# Mutating a minibinder against a Rhizobium PaaA-like protein

The target was a PaaA-like N-terminal domain-containing protein from Rhizobium.

Target sequence: MHYFKPSLKRSHQVFVAGDGSIWIGKDSGKSKKIIQSPPPWVTGLVSKLDGEHTIPRILSELKSERYDLTKCDVQDFVSALAGCGLIEES

Starting binder sequence: QLDLYFHFNKNGNLIPSFKGVSGPLSKEAARLEEKAARMTADTSQAERDEYFAEWRALYEKVKAAQ

Computed backbone of the complex, before any changes:
């Protein structure tokens, strides 16, 4: 499955915890998703899941910020989030 | 009420942890983790698509069992 301009569901909030983990969930929800000890590029990638960035643009911007990642890393990450219901299905 | 934890394996692939599932679902989860551990940049798009379809199917089964 491929996404043109992937976007996190608007019902979910993203928090970067003090230990560096990334928490994604609803304020009132009990089902939260927690990314433990993410590579440095993950926070930047998550911030670009706004429905306004294509996959190639996300990759290009992260590479210009000197992160070491591939198109597959971006596509796989988006696919993983979609697989657990975090990506808008438009 | 499933909290889902993710970690990156040595190949940089994001792997969900379904800790707290038991029986056949936990065996499916372990198989999927092994499959992800073998994925690299050279893994075909068809194989990646199959993996993420299996991931989605497993996640839905876990949700339904809650």
């Amino acid at each position: 499955m491929h996404y043109f301009k992937p976007s996190l569901k608007r019902s979910h909030q993203v928090f970067v915890a003090g230990d560096g983990s990334i928490w994604i969930g609803k304020d009132s929800g009990k089902s939260k998703k927690i990314i433990q000890s993410p590579p440095p590029w993950v926070t930047g990638l998550v911030s670009k899941l706004d429905g306004e960035h294509t996959i190639p643009r996300i990759l290009s911007e992260l590479k210009s910020e000197r992160y070491d990642l591939t198109k597959c890393d971006v596509q796989d990450f988006v696919s993983a989030l979609a697989g657990c219901g975090l990506i808008e299905e438009s | 009420q499933l909290d889902l934890y993710f970690h990156f394996n040595k190949n940089g692939n994001l792997i969900p942890s379904f800790k707290g599932v038991s029986g056949p679902l936990s065996k499916e989860a372990a198989r999927l983790e092994e499959k992800a551990a073998r994925m690299t940049a050279d893994t075909s798009q068809a194989e990646r698509d199959e993996y993420f379809a299996e991931w989605r199917a497993l996640y839905e089964k876990v949700k339904a069992a809650q």

Nothing was measured experimentally; all structures and binding effects were computational predictions.

## 1. Q45N/R48D

In the starting binder, the first working design, Gln45 of the second helix grazed target Gln75, while Arg48 formed a salt bridge with target Asp76. The mutant was predicted to be very harmful and was dropped. No reliable complex emerged, plausibly because Asp48 turned an attraction into a repulsion between acids.

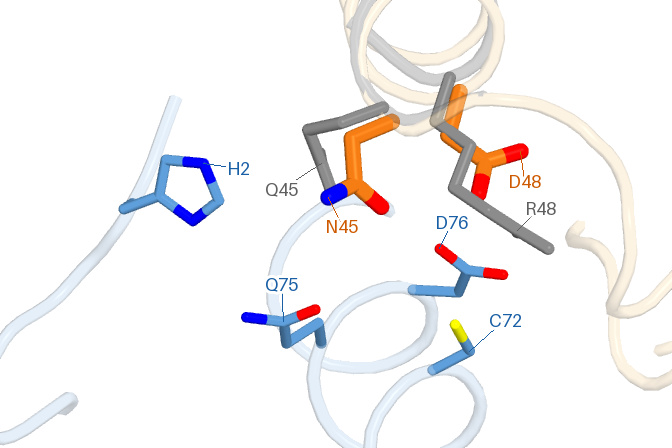
R48D and Q45N overlaid on the earlier pose, with old side chains gray, new ones orange and target Cys72, Gln75 and Asp76 blue. Throughout, dashed lines are the polar contacts of just the one model drawn; the description keeps to bonds found in a majority of the models.

## 2. D3E/Y59H

Binder Asp3, in the N-terminal loop, made a salt bridge and hydrogen bond with target Lys32. Tyr59, on the second helix, hydrogen-bonded to target Lys33 and touched Cys84. The pair was predicted to be harmful and was not kept. The binder's placement became uncertain; the longer acid or shorter ring may have fitted less well.

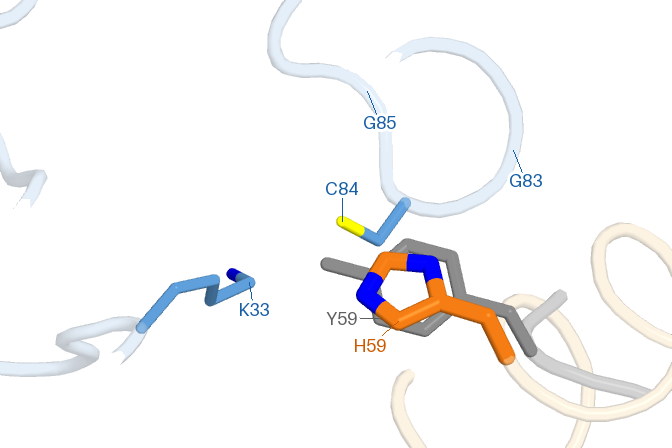
Y59H beside target Lys33, Gly83, Cys84 and Gly85.

## 3. D3A/F8H

Binder Asp3 paired with target Lys32, and Phe8, on the first strand, nestled among target Pro38, Pro39, Trp41, Val42 and Phe77. Predicted to be very harmful, the mutant was discarded. It had no dependable pose. Polar histidine probably suited that hydrophobic pocket poorly, though losing the aspartate could have contributed.

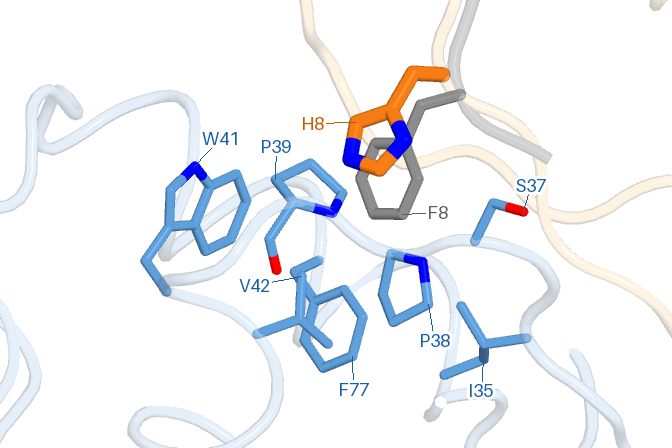
F8H overlaid on the earlier pose, among target Pro38, Pro39, Trp41, Val42 and Phe77.

## 4. N13D/R48K

Target Asp76 lay just within reach of binder Asn13, on the second strand, and paired with binder Arg48. These mutations were predicted to be strongly harmful and were set aside. Docking was uncertain. Lysine kept the charge but lacked arginine's broad hydrogen-bonding head, and the added acid may have repelled target Asp76.

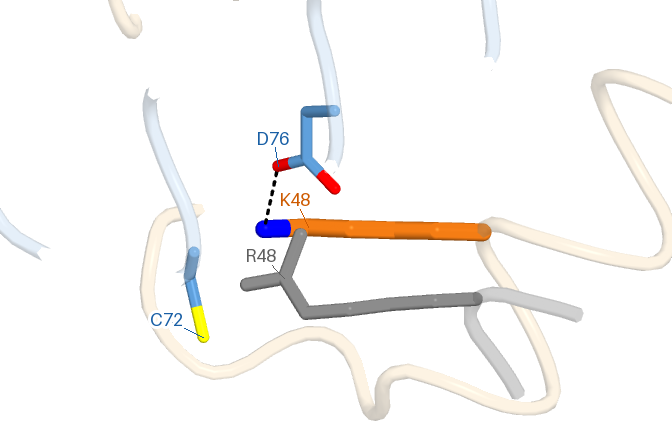
R48K near target Cys72 and Asp76.

## 5. Y5R/W55K

Binder Tyr5, on the first strand, lay against target Ile34 and Gln36, while Trp55, on the second helix, touched target Ala80. The change was predicted to be very harmful, so the working design stood. No trustworthy pose remained. Two added positive charges may have been unwelcome near the target's lysine-rich strand.

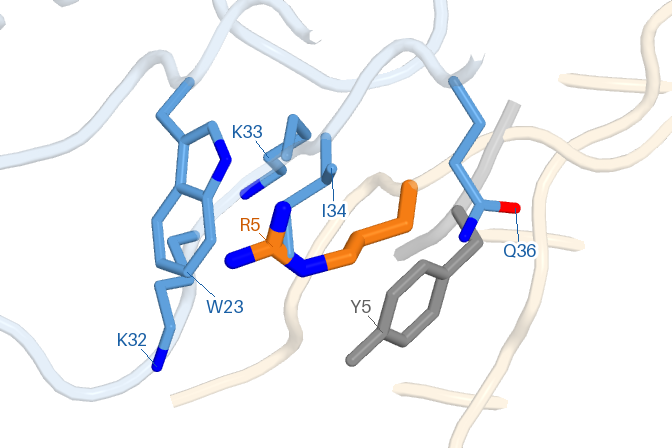
Y5R overlaid on the earlier pose, near target Lys32, Ile34 and Gln36.

## 6. D3A/W55H

Binder Asp3 engaged target Lys32, and binder Trp55 rested on target Ala80. Replacing both was predicted to be very harmful, and neither mutation was retained. The complex could not be modelled with confidence. Alanine could not make the aspartate's side-chain hydrogen bond, a possible cause, but histidine's share was unknown.

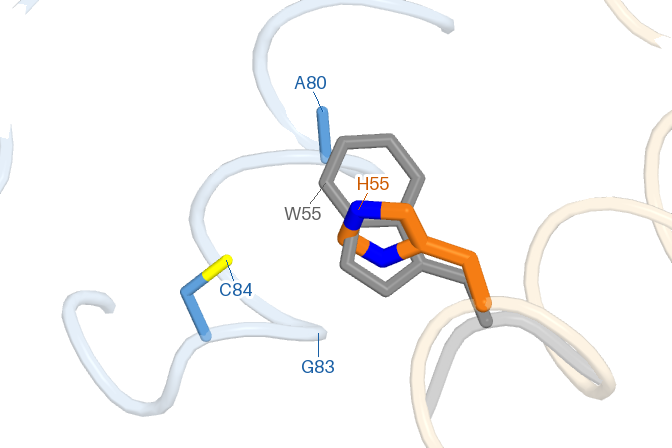
W55H beside target Ala80, Gly83 and Cys84.

## 7. F6Q/F8W

Binder Phe6 paired its backbone with target Ile34 and Gln36 and set its ring against target Lys33, Ile35 and Cys84. Binder Phe8 occupied the adjoining pocket. The mutant, predicted to be severely harmful, was rejected. It found no clear binding mode. Glutamine probably weakened the hydrophobic centre, and tryptophan may have overfilled the pocket.

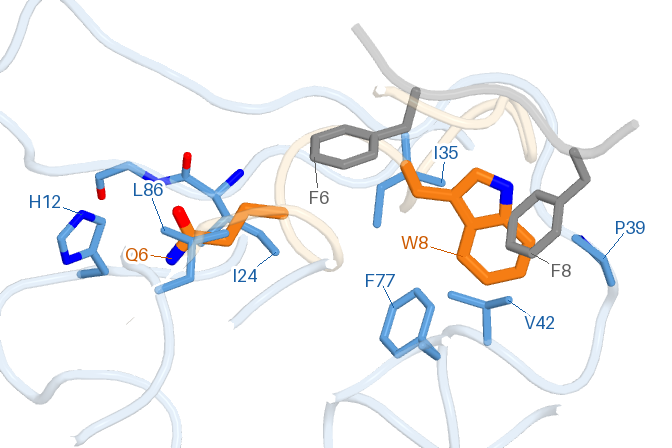
F8W and F6Q overlaid on the earlier pose, with target Ile35, Pro39, Val42, Phe77 and Leu86.

## 8. Q1L/L4D

Binder Gln1 touched target Lys30. Leu4, on the first strand, made backbone hydrogen bonds with target Lys32 and Ile34 and leaned on Lys33 and Cys84. This pair was predicted to be very harmful and was dropped. The pose was unreliable, perhaps because aspartate is costly to bury and forms strands poorly.

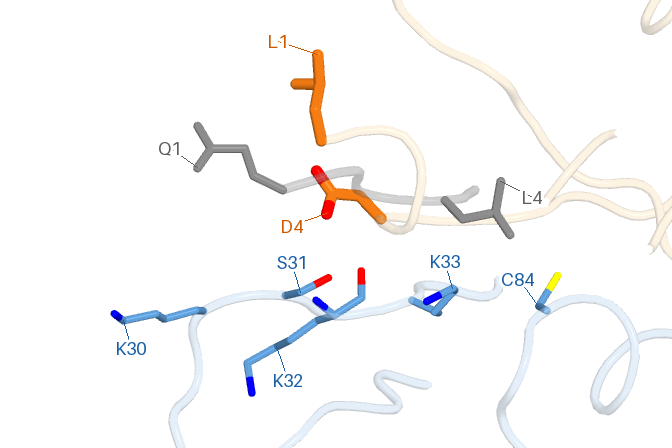
L4D and Q1L near target Lys30, Lys32, Lys33 and Cys84.

## 9. Q1F/D3G

At the binder's N-terminus, Gln1 and Asp3 contacted target Lys30 and Lys32, respectively. The mutations were predicted to be highly harmful and were not adopted. No convincing complex formed. Glycine may have loosened the lead-in to the strand while removing the aspartate's contacts.

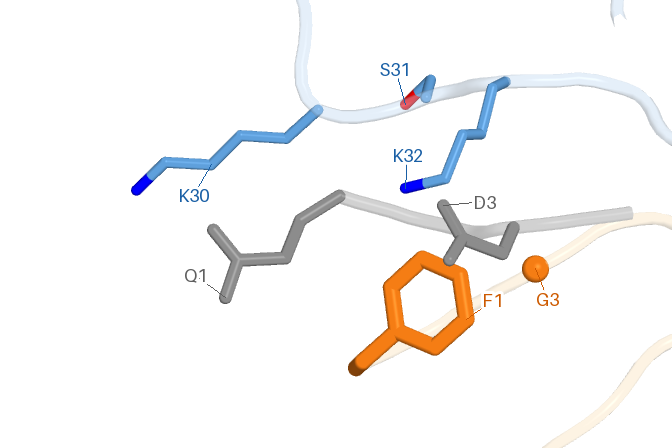
Q1F and D3G overlaid on the earlier pose, beside target Lys30, Ser31 and Lys32.

## 10. F52L/R56K

On the binder's second helix, Phe52 covered target Asp76, Ser79 and Ala80, while Arg56 touched target Gly83 and formed a salt bridge with Glu89. The mutant was predicted to be very harmful, leaving the working design unchanged. Its placement was unresolved. Both replacements kept their general chemistry, so lost surface or reach may have mattered.

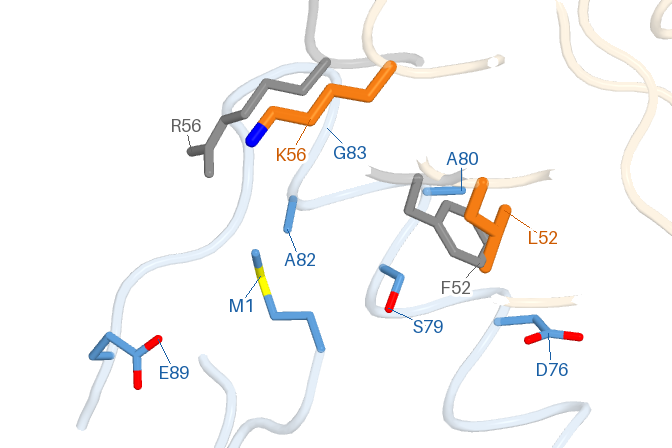
F52L and R56K facing target Asp76, Ser79, Ala80, Gly83 and Glu89.

## 11. R38A/Q45R

Binder Arg38, on the first helix, had no lasting target contact, and Gln45 only brushed target Gln75. The mutant was predicted to be helpful and became the working design.

Ala38 also lacked steady contacts, but Arg45 lay against target Gln75, hydrogen-bonded to it and formed a salt bridge with Asp76. Binder Tyr59 gained a hydrogen bond to the backbone of target Cys84, while binder Trp55 left target Ala80. A second arginine at the target's aspartate was the likeliest benefit, although neither mutation was tested alone.

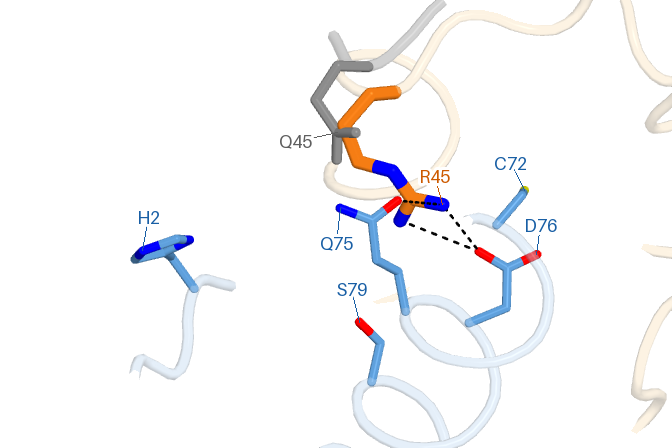
Q45R near target Cys72, Gln75, Asp76 and Ser79.

## 12. K19R/W55Q

Binder Lys19 sat in a loop without persistent target contact, and Trp55 now rested on target Gly83. Predicted to be very helpful, both mutations joined the working design.

Arg19 found no steady partner. Gln55 still touched target Gly83 and added a hydrogen bond to the backbone of Ala80. Binder Pro16 reached target Cys84, while binder Leu2, Phe8 and Arg45 lost contacts with target Ser31, Pro38 and Gln75, respectively. A slimmer, flexible, neutral side chain may have settled better against the end of the target's helix, though K19R could have contributed indirectly.

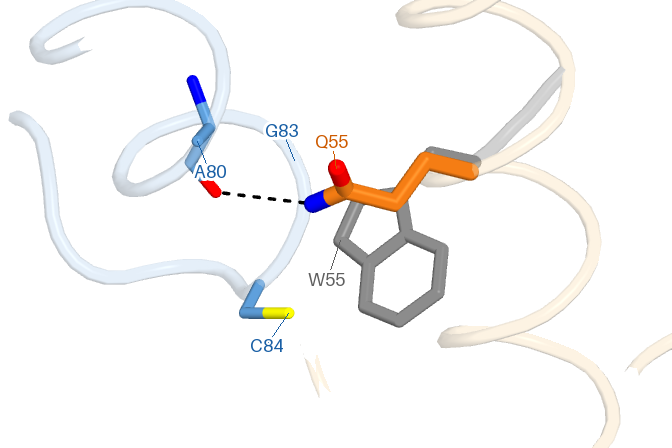
W55Q beside target Ala80, Gly83 and Cys84.

## 13. L4A/D49E

Binder Leu4 lay against target Lys33 and Cys84, while Asp49, on the second helix, only skimmed target Met1. The pair was predicted to be harmful and was discarded.

Ala4 preserved the strand pairing but no longer reached target Cys84, and Glu49 stayed marginal. Despite new contacts elsewhere, binder Gln55 lost hold of target Ala80 and Gly83. Alanine was probably too small to fill the space between the target's strand and helix.

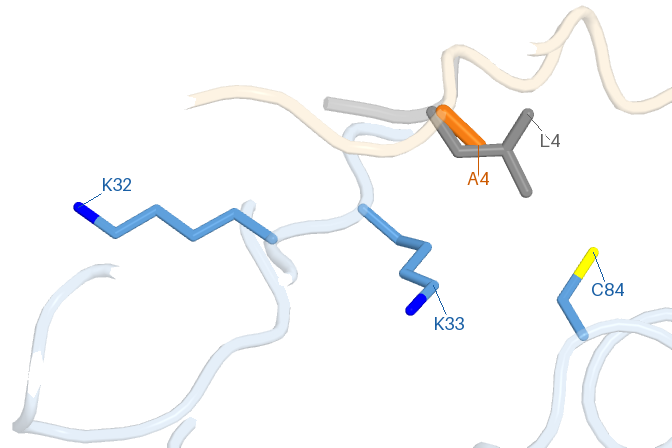
L4A near target Lys32, Lys33 and Cys84.

## 14. L14N/Y59D

Binder Leu14, on the second strand, covered target Phe77 and Ala80, and binder Tyr59 touched and hydrogen-bonded to target Lys33 and Cys84. The change was predicted to be very harmful and went no further. No reliable pose was found. Small polar residues likely made poor covers for these largely nonpolar surfaces.

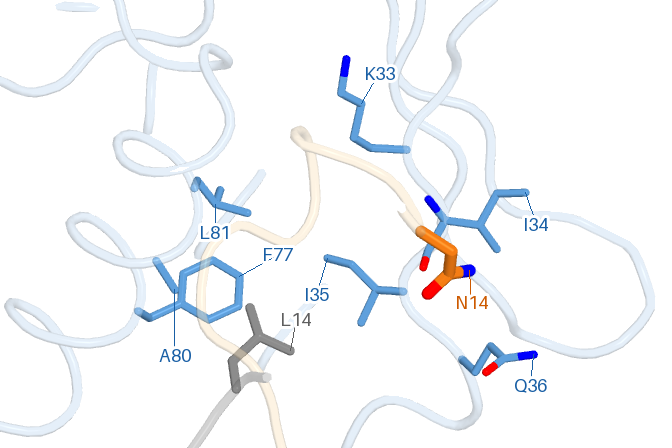
L14N overlaid on the earlier pose, near target Ile35, Phe77, Ala80 and Leu81.

## 15. H7Q/R45Y

Binder His7, on the first strand, grazed target Gln36, and binder Arg45 paired with target Asp76. The mutant was predicted to be strongly harmful and was rejected. Gln7 gained a hydrogen bond to target Gln36, and Tyr45 lay against target Cys72. These contacts apparently could not repay the lost salt bridge.

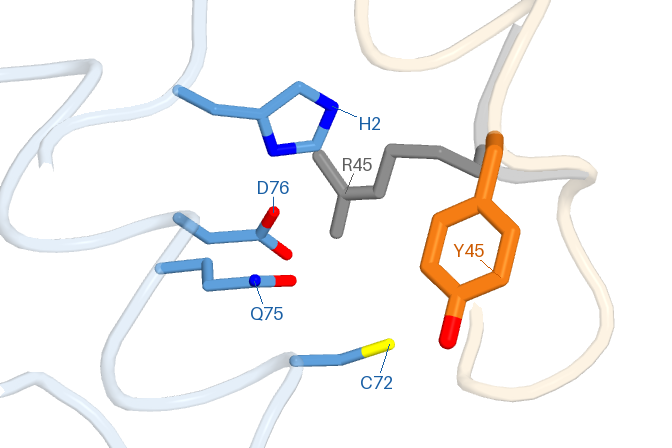
R45Y near target Cys72, Gln75 and Asp76.

## 16. F6W/F52M

Binder Phe6 sat among target Lys33, Ile35, Leu81 and Cys84, and binder Phe52 covered target Asp76, Ser79 and Ala80. Predicted to be harmful, the pair was left behind.

Both replacements kept those neighbours, and Trp6 also reached target Ala80. However, binder Phe8 lost target Phe77, and binder Asp3 lost its salt bridge. The larger ring may have shifted the strand, though the contacts gave no clear explanation.

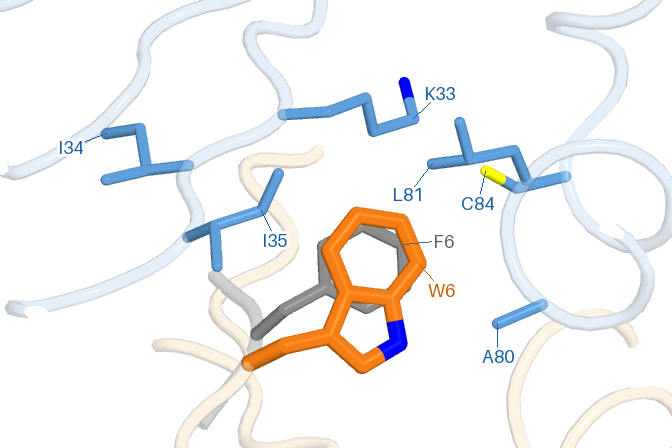
F6W among target Lys33, Ile35, Ala80, Leu81 and Cys84.

## 17. F52L/Y59P

Binder Phe52 lay along the target's helix around Ser79, while binder Tyr59 bridged target Lys33 and Cys84. These mutations were predicted to be very harmful, and the working design stood. The binding mode was uncertain. Proline probably disturbed the binder's helix, and leucine may have covered less surface than the ring.

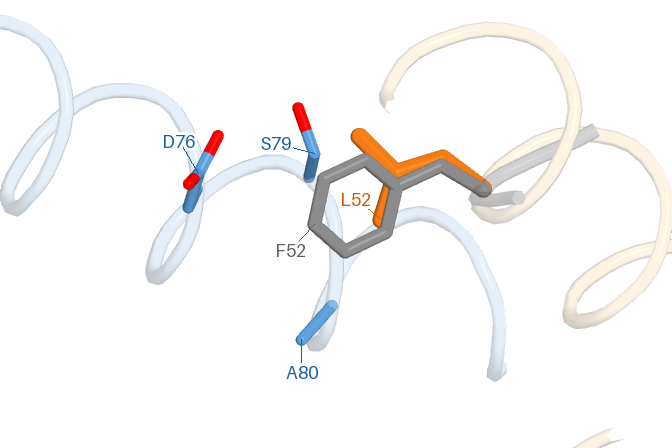
F52L overlaid on the earlier pose, facing target Asp76, Ser79 and Ala80.

## 18. L4I/F52Y

Binder Leu4 paired with the target's strand and touched its Lys33 and Cys84, while binder Phe52 rested on target Asp76, Ser79 and Ala80. The mutant was predicted to be helpful and became the working design.

Both positions kept their contacts, and Tyr52 added hydrogen bonds to the side chain and backbone of target Asp76. Binder Asp3 lost its salt bridge, Gln55 lost its hydrogen bond, and Arg56 approached the like-charged target Lys9. The new hydroxyl, isoleucine's preference for strands, or both presumably outweighed those changes.

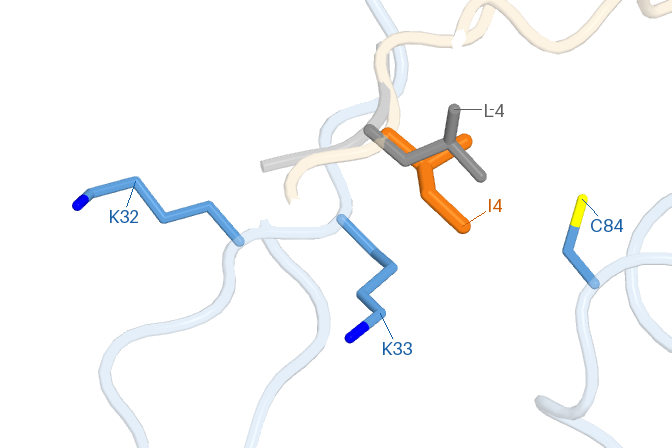
L4I beside target Lys32, Lys33 and Cys84.

## The final design

Mutant 18 was the best overall, carrying L4I/K19R/R38A/Q45R/F52Y/W55Q. It was predicted to be far better than the start, with a confidently modelled interface.

Final sequence: QLDIYFHFNKNGNLIPSFRGVSGPLSKEAARLEEKAAAMTADTSRAERDEYYAEQRALYEKVKAAQ

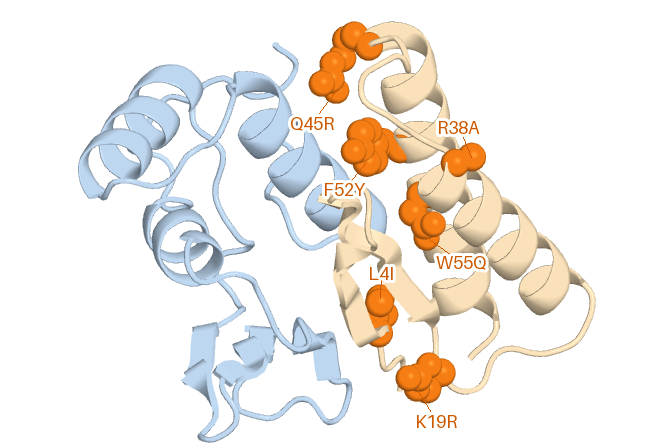
The final complex, with the target pale blue, the binder pale orange and side chains that differ from the start as orange spheres.

## What this target wants from a binder

The predictions favored a binder strand paired with target Lys32 to Gln36 and backed by hydrophobic side chains: isoleucine or leucine at position 4, phenylalanine at 6 and 8, and leucine at 14. Around target Asp76, they favored binder Arg45 and Arg48 for salt bridges and Tyr52 for packing and hydrogen bonds. Near target Gly83 and Cys84, the preferred binder residues were a neutral Gln55, a long, basic Arg56 reaching target Glu89, and an aromatic Tyr59. Every mutant replacing binder Asp3 fared worse, although its salt bridge appeared dispensable.

The predictions disfavored polar residues at the binder's hydrophobic positions, alanine at 4, tryptophan at 6 or 8, loss of the interface arginines or the ring at 52, and proline in the second helix. Because mutations always came in pairs, each single-position preference remained an inference.